Fitting a Minibinder to a Streptomyces SsgA Family Regulator

The site on this SsgA family sporulation and cell division regulator from Streptomyces posed a mixed chemical problem. A binder had to cover greasy helical side chains, accommodate nearby acidic groups, and meet a glycine-rich stretch that offered mostly backbone.

Target sequence: MTSNDGCLTQVPGDRLVPWSSAQRTEQTMDQHREHAARSADRSPVAGPSETVRHDVWVWLAPAGTLRIAVRARFDYDRADPCAVRVSFCLPHQRQVTWIFARDLLADGLYFPVGAGDIHIAPEGGPAGKNTRIILRPPSGAALIEVRRAPVRDFLRATERLVPRGQEEIDIDAFLKECVQEG

Starting binder, 64 residues: MNKYFKYIMFFFRQYPPVLGKSRKKIVEEFRKYLKDQPNLNDKIIEEIVEYFKEILDRLEKLKQ

Predicted complex (target, then binder):
Amino acid sequence: MTSNDGCLTQVPGDRLVPWSSAQRTEQTMDQHREHAARSADRSPVAGPSETVRHDVWVWLAPAGTLRIAVRARFDYDRADPCAVRVSFCLPHQRQVTWIFARDLLADGLYFPVGAGDIHIAPEGGPAGKNTRIILRPPSGAALIEVRRAPVRDFLRATERLVPRGQEEIDIDAFLKECVQEG
Amino acid sequence: MNKYFKYIMFFFRQYPPVLGKSRKKIVEEFRKYLKDQPNLNDKIIEEIVEYFKEILDRLEKLKQ
């Protein structure tokens, strides 16, 4: 998708800017992985899982009062152990993917945290059952509301794969990716 | 310092290094990003900023 211009994360009445091509690159990889998974829809021989994938229903509200229920796919891969990827399945067969720091998401279930374009907090204080995620790309803010429990279940599954605090980053590999993308 | 590389990684994922900003501006944006993080004091933040400058130098060499 040369211009991820059809992203439905934009809100009515606000200045609309499509999510960037950098996020499009992740969407293209998701399409490829989904095709590969379908084409090779045979589970590997029983061995340790390298990934965790949970589908979670969320409320997505662009910066307005209009909200929609969408399916969000939470992905974790031990090859990128500090990150969680969340793909929102939008109307008209569009998909937008965000990369969160796993620690930010985990902390945000219990107290307000923010890092750049991403802010996460419990909805309704510590006793609330929902999590609020605010995404602020140049294209405009989006508000996500999601139940805490399914997000917590996802995070627990990722921690069984790679405990928090034991993540290892291949710095050279990441820097080579930065040069290739830039 | 390797345990702090994650902050650099996520900063670049949100603010790709090819946005045409000066080195000084990029470093200041990174410092602001670190101040938003939980559990980092100012002393550690400045150490991470110095590490970030080394990473920027490595990126410039790799672009050649």

The binder's first and fourth helices lay against the target's Ile171, Phe174, Leu175 and Val179, while its Gln14 and Tyr33 met the stretch from Ala115 to Asp117. All structures and binding changes described here were computed, not measured. Each candidate carried swaps made in the best binder so far, called the parent, and was compared with it.

The first candidate combined F5I and V18S. In helix 1, Phe5 had rested against the target's Ile169, Ile171, Phe174 and Leu175, whereas Val18 in helix 2 had no lasting partner. The pair was predicted to lower affinity. Ile5 reached only the two isoleucines, the binder shifted, and its Gln14 lost its backbone hydrogen bonds. The smaller side chain probably covered the patch less well, although Ser18 may have contributed.

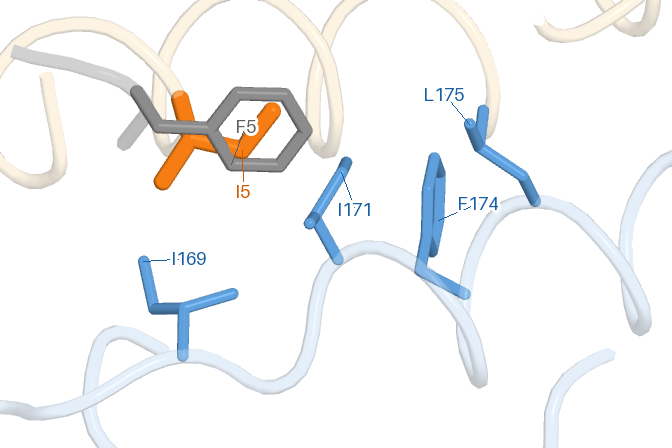
F5I beside the target's Ile169, Ile171, Phe174 and Leu175, with the old side chain gray, the new one orange and target residues blue. Each close-up shows one of several predicted models, with close polar atoms joined by dashes; the text follows the consensus of the predictions, so the two can differ.

K53Y replaced a helix 4 lysine that made no consistent contact with the target. Under this swap, predicted affinity went up. Tyr53 also stayed clear of the target, though the binder's Met9 now met the target's Cys82. The contacts did not explain how the benefit arose. This candidate became the parent.

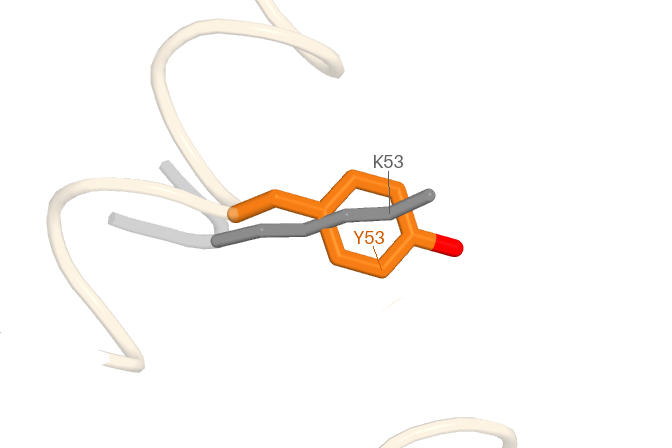
K53Y, with no target residue near enough to be drawn.

P16A changed a helix 2 proline that had no regular target partner. What followed in the model was impaired binding. Ala16 touched the target's Trp19, but the binder's Tyr15 lost a hydrogen bond to Asp117. The rigid proline may have held the preceding loop in position.

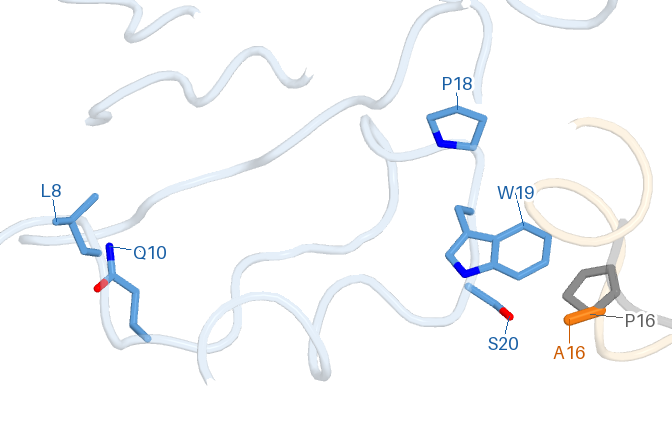
P16A near the target's Pro18, Trp19 and Ser20.

D36S altered a helix 3 aspartate that hydrogen-bonded to the target's His119 and Gly116 backbone. The predicted result was about equal affinity, and the parent was kept. Ser36 preserved the Gly116 bond but not the one to His119, and the binder's Pro38 left Val113. A small polar side chain apparently sufficed.

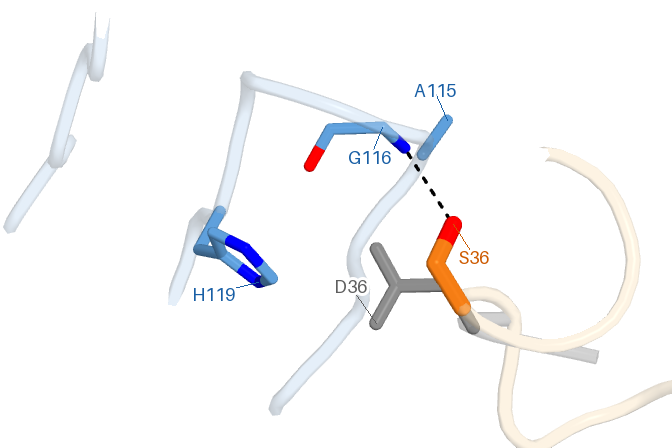
D36S beside the target's Ala115, Gly116 and His119.

D36K placed a long, positive side chain at the same position facing Gly116 and His119. This candidate was predicted to bind far less strongly than the parent. Lys36 merely leaned on Gly116, the pose moved, and the binder's Gln14 and Tyr15 lost their hydrogen bonds. Given the tolerance for serine, lysine's length or charge was a likelier cause than removal of the acid.

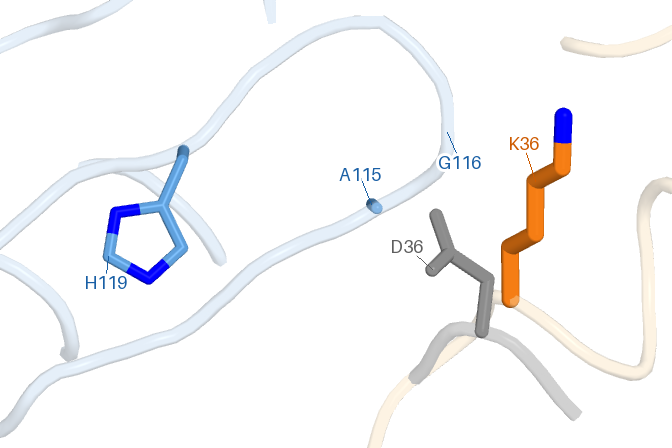
D36K beside the target's Ala115, Gly116 and His119.

Y15R and L62I came together. The loop residue Tyr15 had hydrogen-bonded to the target's Asp117, and Leu62 in helix 4 had lain against Leu175 and Lys176. The model classed the pair as affinity-lowering. Arg15 found no stable partner, despite a charge complementary to Asp117, while Ile62 kept Leu175 and traded Lys176 for Val179. The lost hydrogen bond was a plausible cause, but neither swap was tested alone.

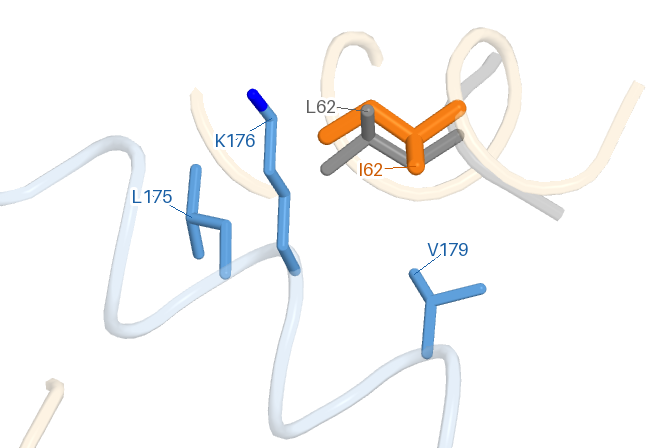
L62I beside the target's Leu175, Lys176 and Val179.

Y33E and D36R both changed helix 3, where Tyr33 had covered the target's Ala115 and Gly116 and Asp36 had bonded to Gly116 and His119. With these swaps, predicted affinity went down. Glu33 only grazed the target's Trp19, and Arg36 made no lasting contact. The binder settled into a different pose against Trp19, giving up the hydrogen bonds of its Gln14 and Tyr15. Either swap could have dislodged it from the glycine-rich stretch.

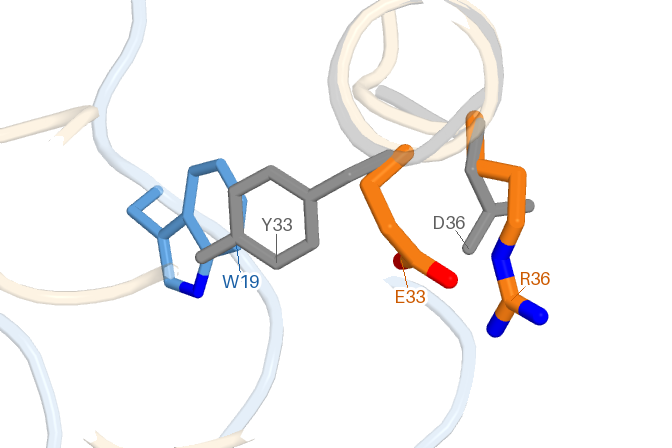
Y33E and D36R near the target's Trp19, with the old binder laid onto the new pose.

The next candidate joined M9F with V18H. Met9 in helix 1 had fitted among the target's Cys82, Ile169 and Phe174, while Val18 had no steady partner. The modelled consequence was severely impaired binding. Phe9 lost Cys82 and the binder's Phe5 lost Leu175, although His18 reached the target's Gly182 and the binder's Leu59 reached Val179. A rigid ring may have fitted worse than flexible methionine, but the histidine's share remained unknown.

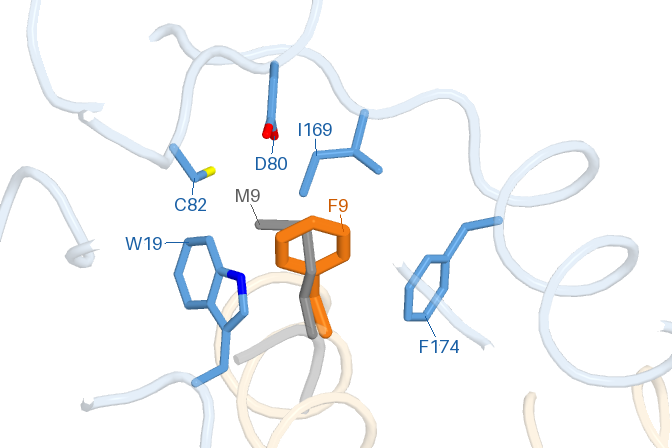
M9F among the target's Trp19, Asp80, Cys82, Ile169 and Phe174.

Q14T shortened the helix 1 glutamine that hydrogen-bonded to the backbone of the target's Ala115 and Asp117. A large loss of affinity was predicted. Thr14 only brushed the target's Trp19, and the binder's Gln37 came away from Ala115. Short, branched threonine probably could not span the distance to the target's backbone.

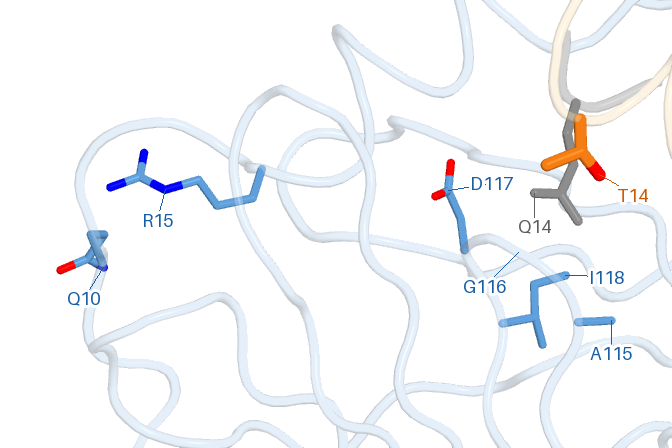
Q14T near the target's Ala115, Gly116, Asp117 and Ile118.

Y33F removed just the hydroxyl from the ring that lay on the target's Ala115 and Gly116. The candidate was expected to bind less strongly than the parent. Phe33 held no consistent contact, the pose shifted, the binder's Gln14 lost its hydrogen bonds, and its Met9 left Cys82. The hydroxyl may have helped seat the ring, although no hydrogen bond from it to the target had been identified.

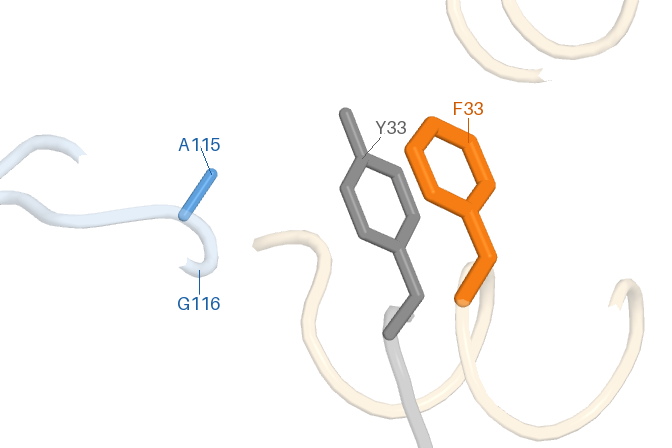
Y33F near the target's Ala115 and Gly116.

R58K and L59E changed neighbours in helix 4. Both original residues had touched the target's Leu175, and Arg58 also formed a salt bridge with Asp172. The pair was predicted to be strongly affinity-lowering. Lys58 kept both interactions, but Glu59 left Leu175 and scarcely reached Cys178 and Val179, while the binder's Phe5 also lost Leu175. A charge on this greasy surface was the likelier culprit.

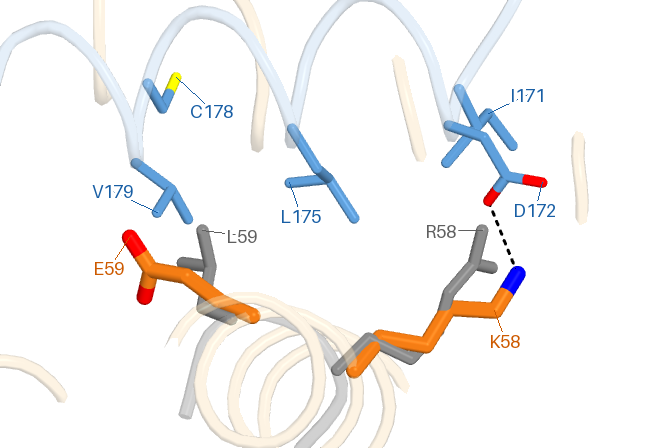
R58K and L59E beside the target's Asp172, Leu175, Cys178 and Val179.

L59D changed only the leucine resting on the target's Leu175. Under this swap, predicted affinity fell sharply. Asp59 still touched Leu175, but the binder shifted, gaining contacts with Ile171 and Val179 while its Phe5 lost Leu175 and its Gln14 lost its hydrogen bonds. Both acids tried here thus pointed to the cost of stripping water from a carboxylate against a nonpolar surface.

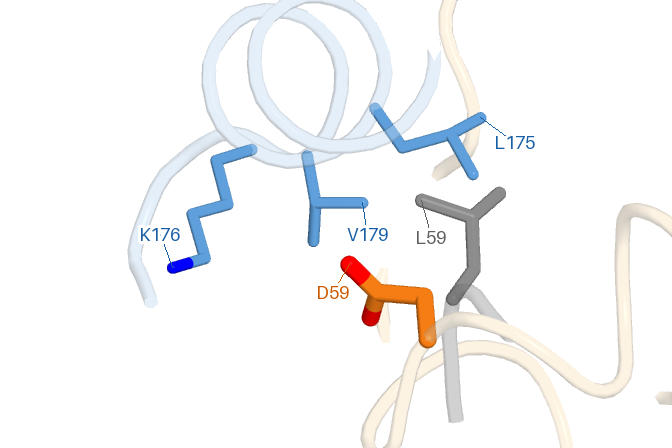
L59D near the target's Leu175, Lys176 and Val179, with the old binder laid onto the new pose.

P17E was paired with Q37N. Pro17 in helix 2 had just skimmed the target's Cys178, and the loop residue Gln37 had lain against Ala115. What followed was a predicted enhancement of binding. Glu17 had no stable partner, and Asn37 lightly touched Val113 and Gly114. Elsewhere, the binder's Lys6 gained a salt bridge to Glu167, and its Gln14 nestled against Gly116 and Asp117. The benefit seemed indirect and could not be assigned to either swap. This candidate became the parent.

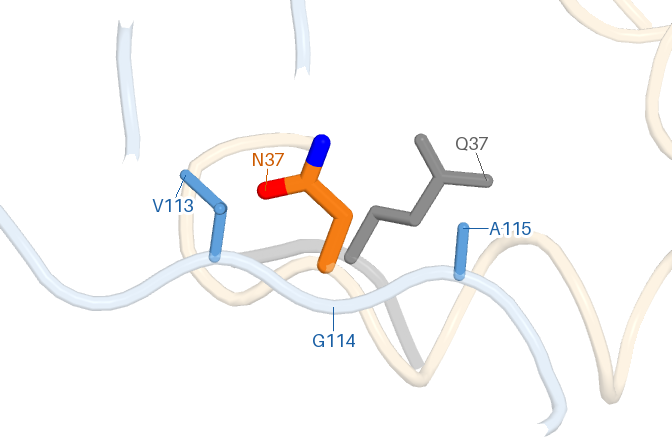
Q37N beside the target's Val113, Gly114 and Ala115.

N39L was combined with R58K. The loop residue Asn39 had touched the target's Phe111 and hydrogen-bonded to the Pro112 backbone, while Arg58 paired with Asp172. The prediction was near parity, so the parent stayed. Leu39 exchanged the hydrogen bond for contact with Asp107, Phe111 and Val113, and the binder's Asp36 gained a backbone bond to Gly114. Lys58 kept the salt bridge and touched Leu175. Gains and losses may have balanced.

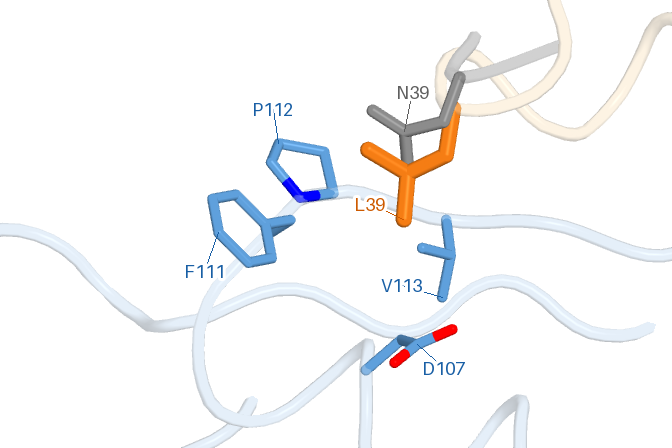
N39L beside the target's Asp107, Phe111, Pro112 and Val113.

Q14M replaced the glutamine that lay on the target's Gly116 and Asp117 and bonded to the Ala115 and Asp117 backbone. This candidate was predicted to bind about as strongly as the parent, which was retained. Met14 lacked those hydrogen bonds but lay along Ala115 through Ile118. Set beside the threonine result, this suggested that reach mattered more than the amide itself.

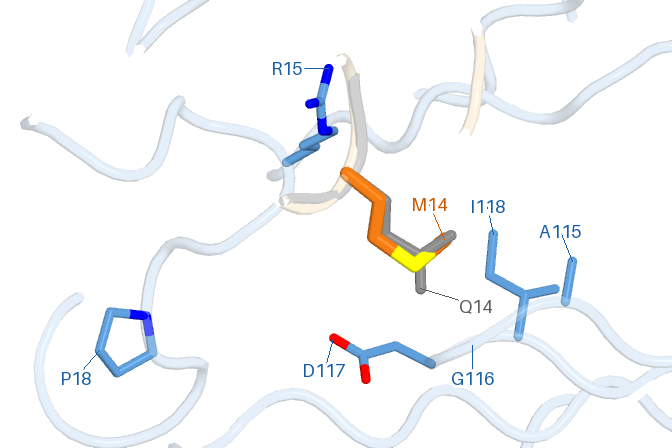
Q14M beside the target's Ala115, Gly116, Asp117 and Ile118.

The best design therefore carried K53Y, P17E and Q37N. It had a confidently modelled interface and was predicted to bind far better than the start, although none of the new side chains made substantial contact with the target.

Final binder: MNKYFKYIMFFFRQYPEVLGKSRKKIVEEFRKYLKDNPNLNDKIIEEIVEYFYEILDRLEKLKQ

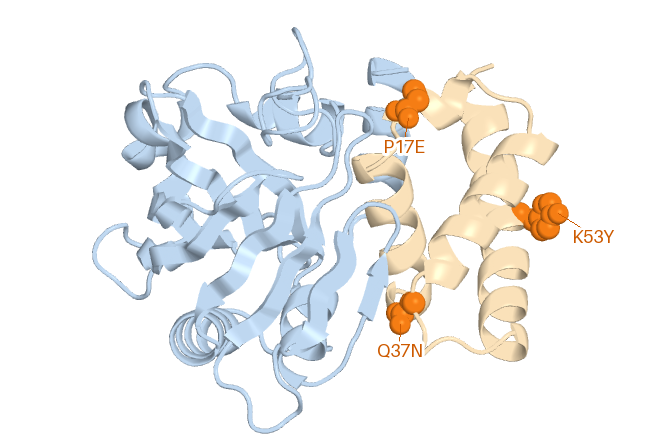
The final complex, with the target pale blue, the binder pale orange and the side chains that differ from the start as orange spheres.

Overall, the predictions favored nonpolar cover for the target's Ile169, Phe174, Leu175 and Val179, supplied by the binder's Phe5, Met9, Leu59 and Leu62, though only position 59 was tested alone. The binder's Phe10 covered the target's Phe100 and Ala101, and its Lys6, Arg13 and Arg58 met the surrounding acids, with lysine apparently serving at 58 too. Along the target's glycine-rich stretch, the predictions favored a long, unbranched side chain at binder position 14, tyrosine at 33, a small polar residue at 36, and probably Tyr15 supported by Pro16. They disfavored acids at 59, long positive side chains at 36, threonine at 14, and most changes that displaced the binder from the Ala115 to Asp117 backbone.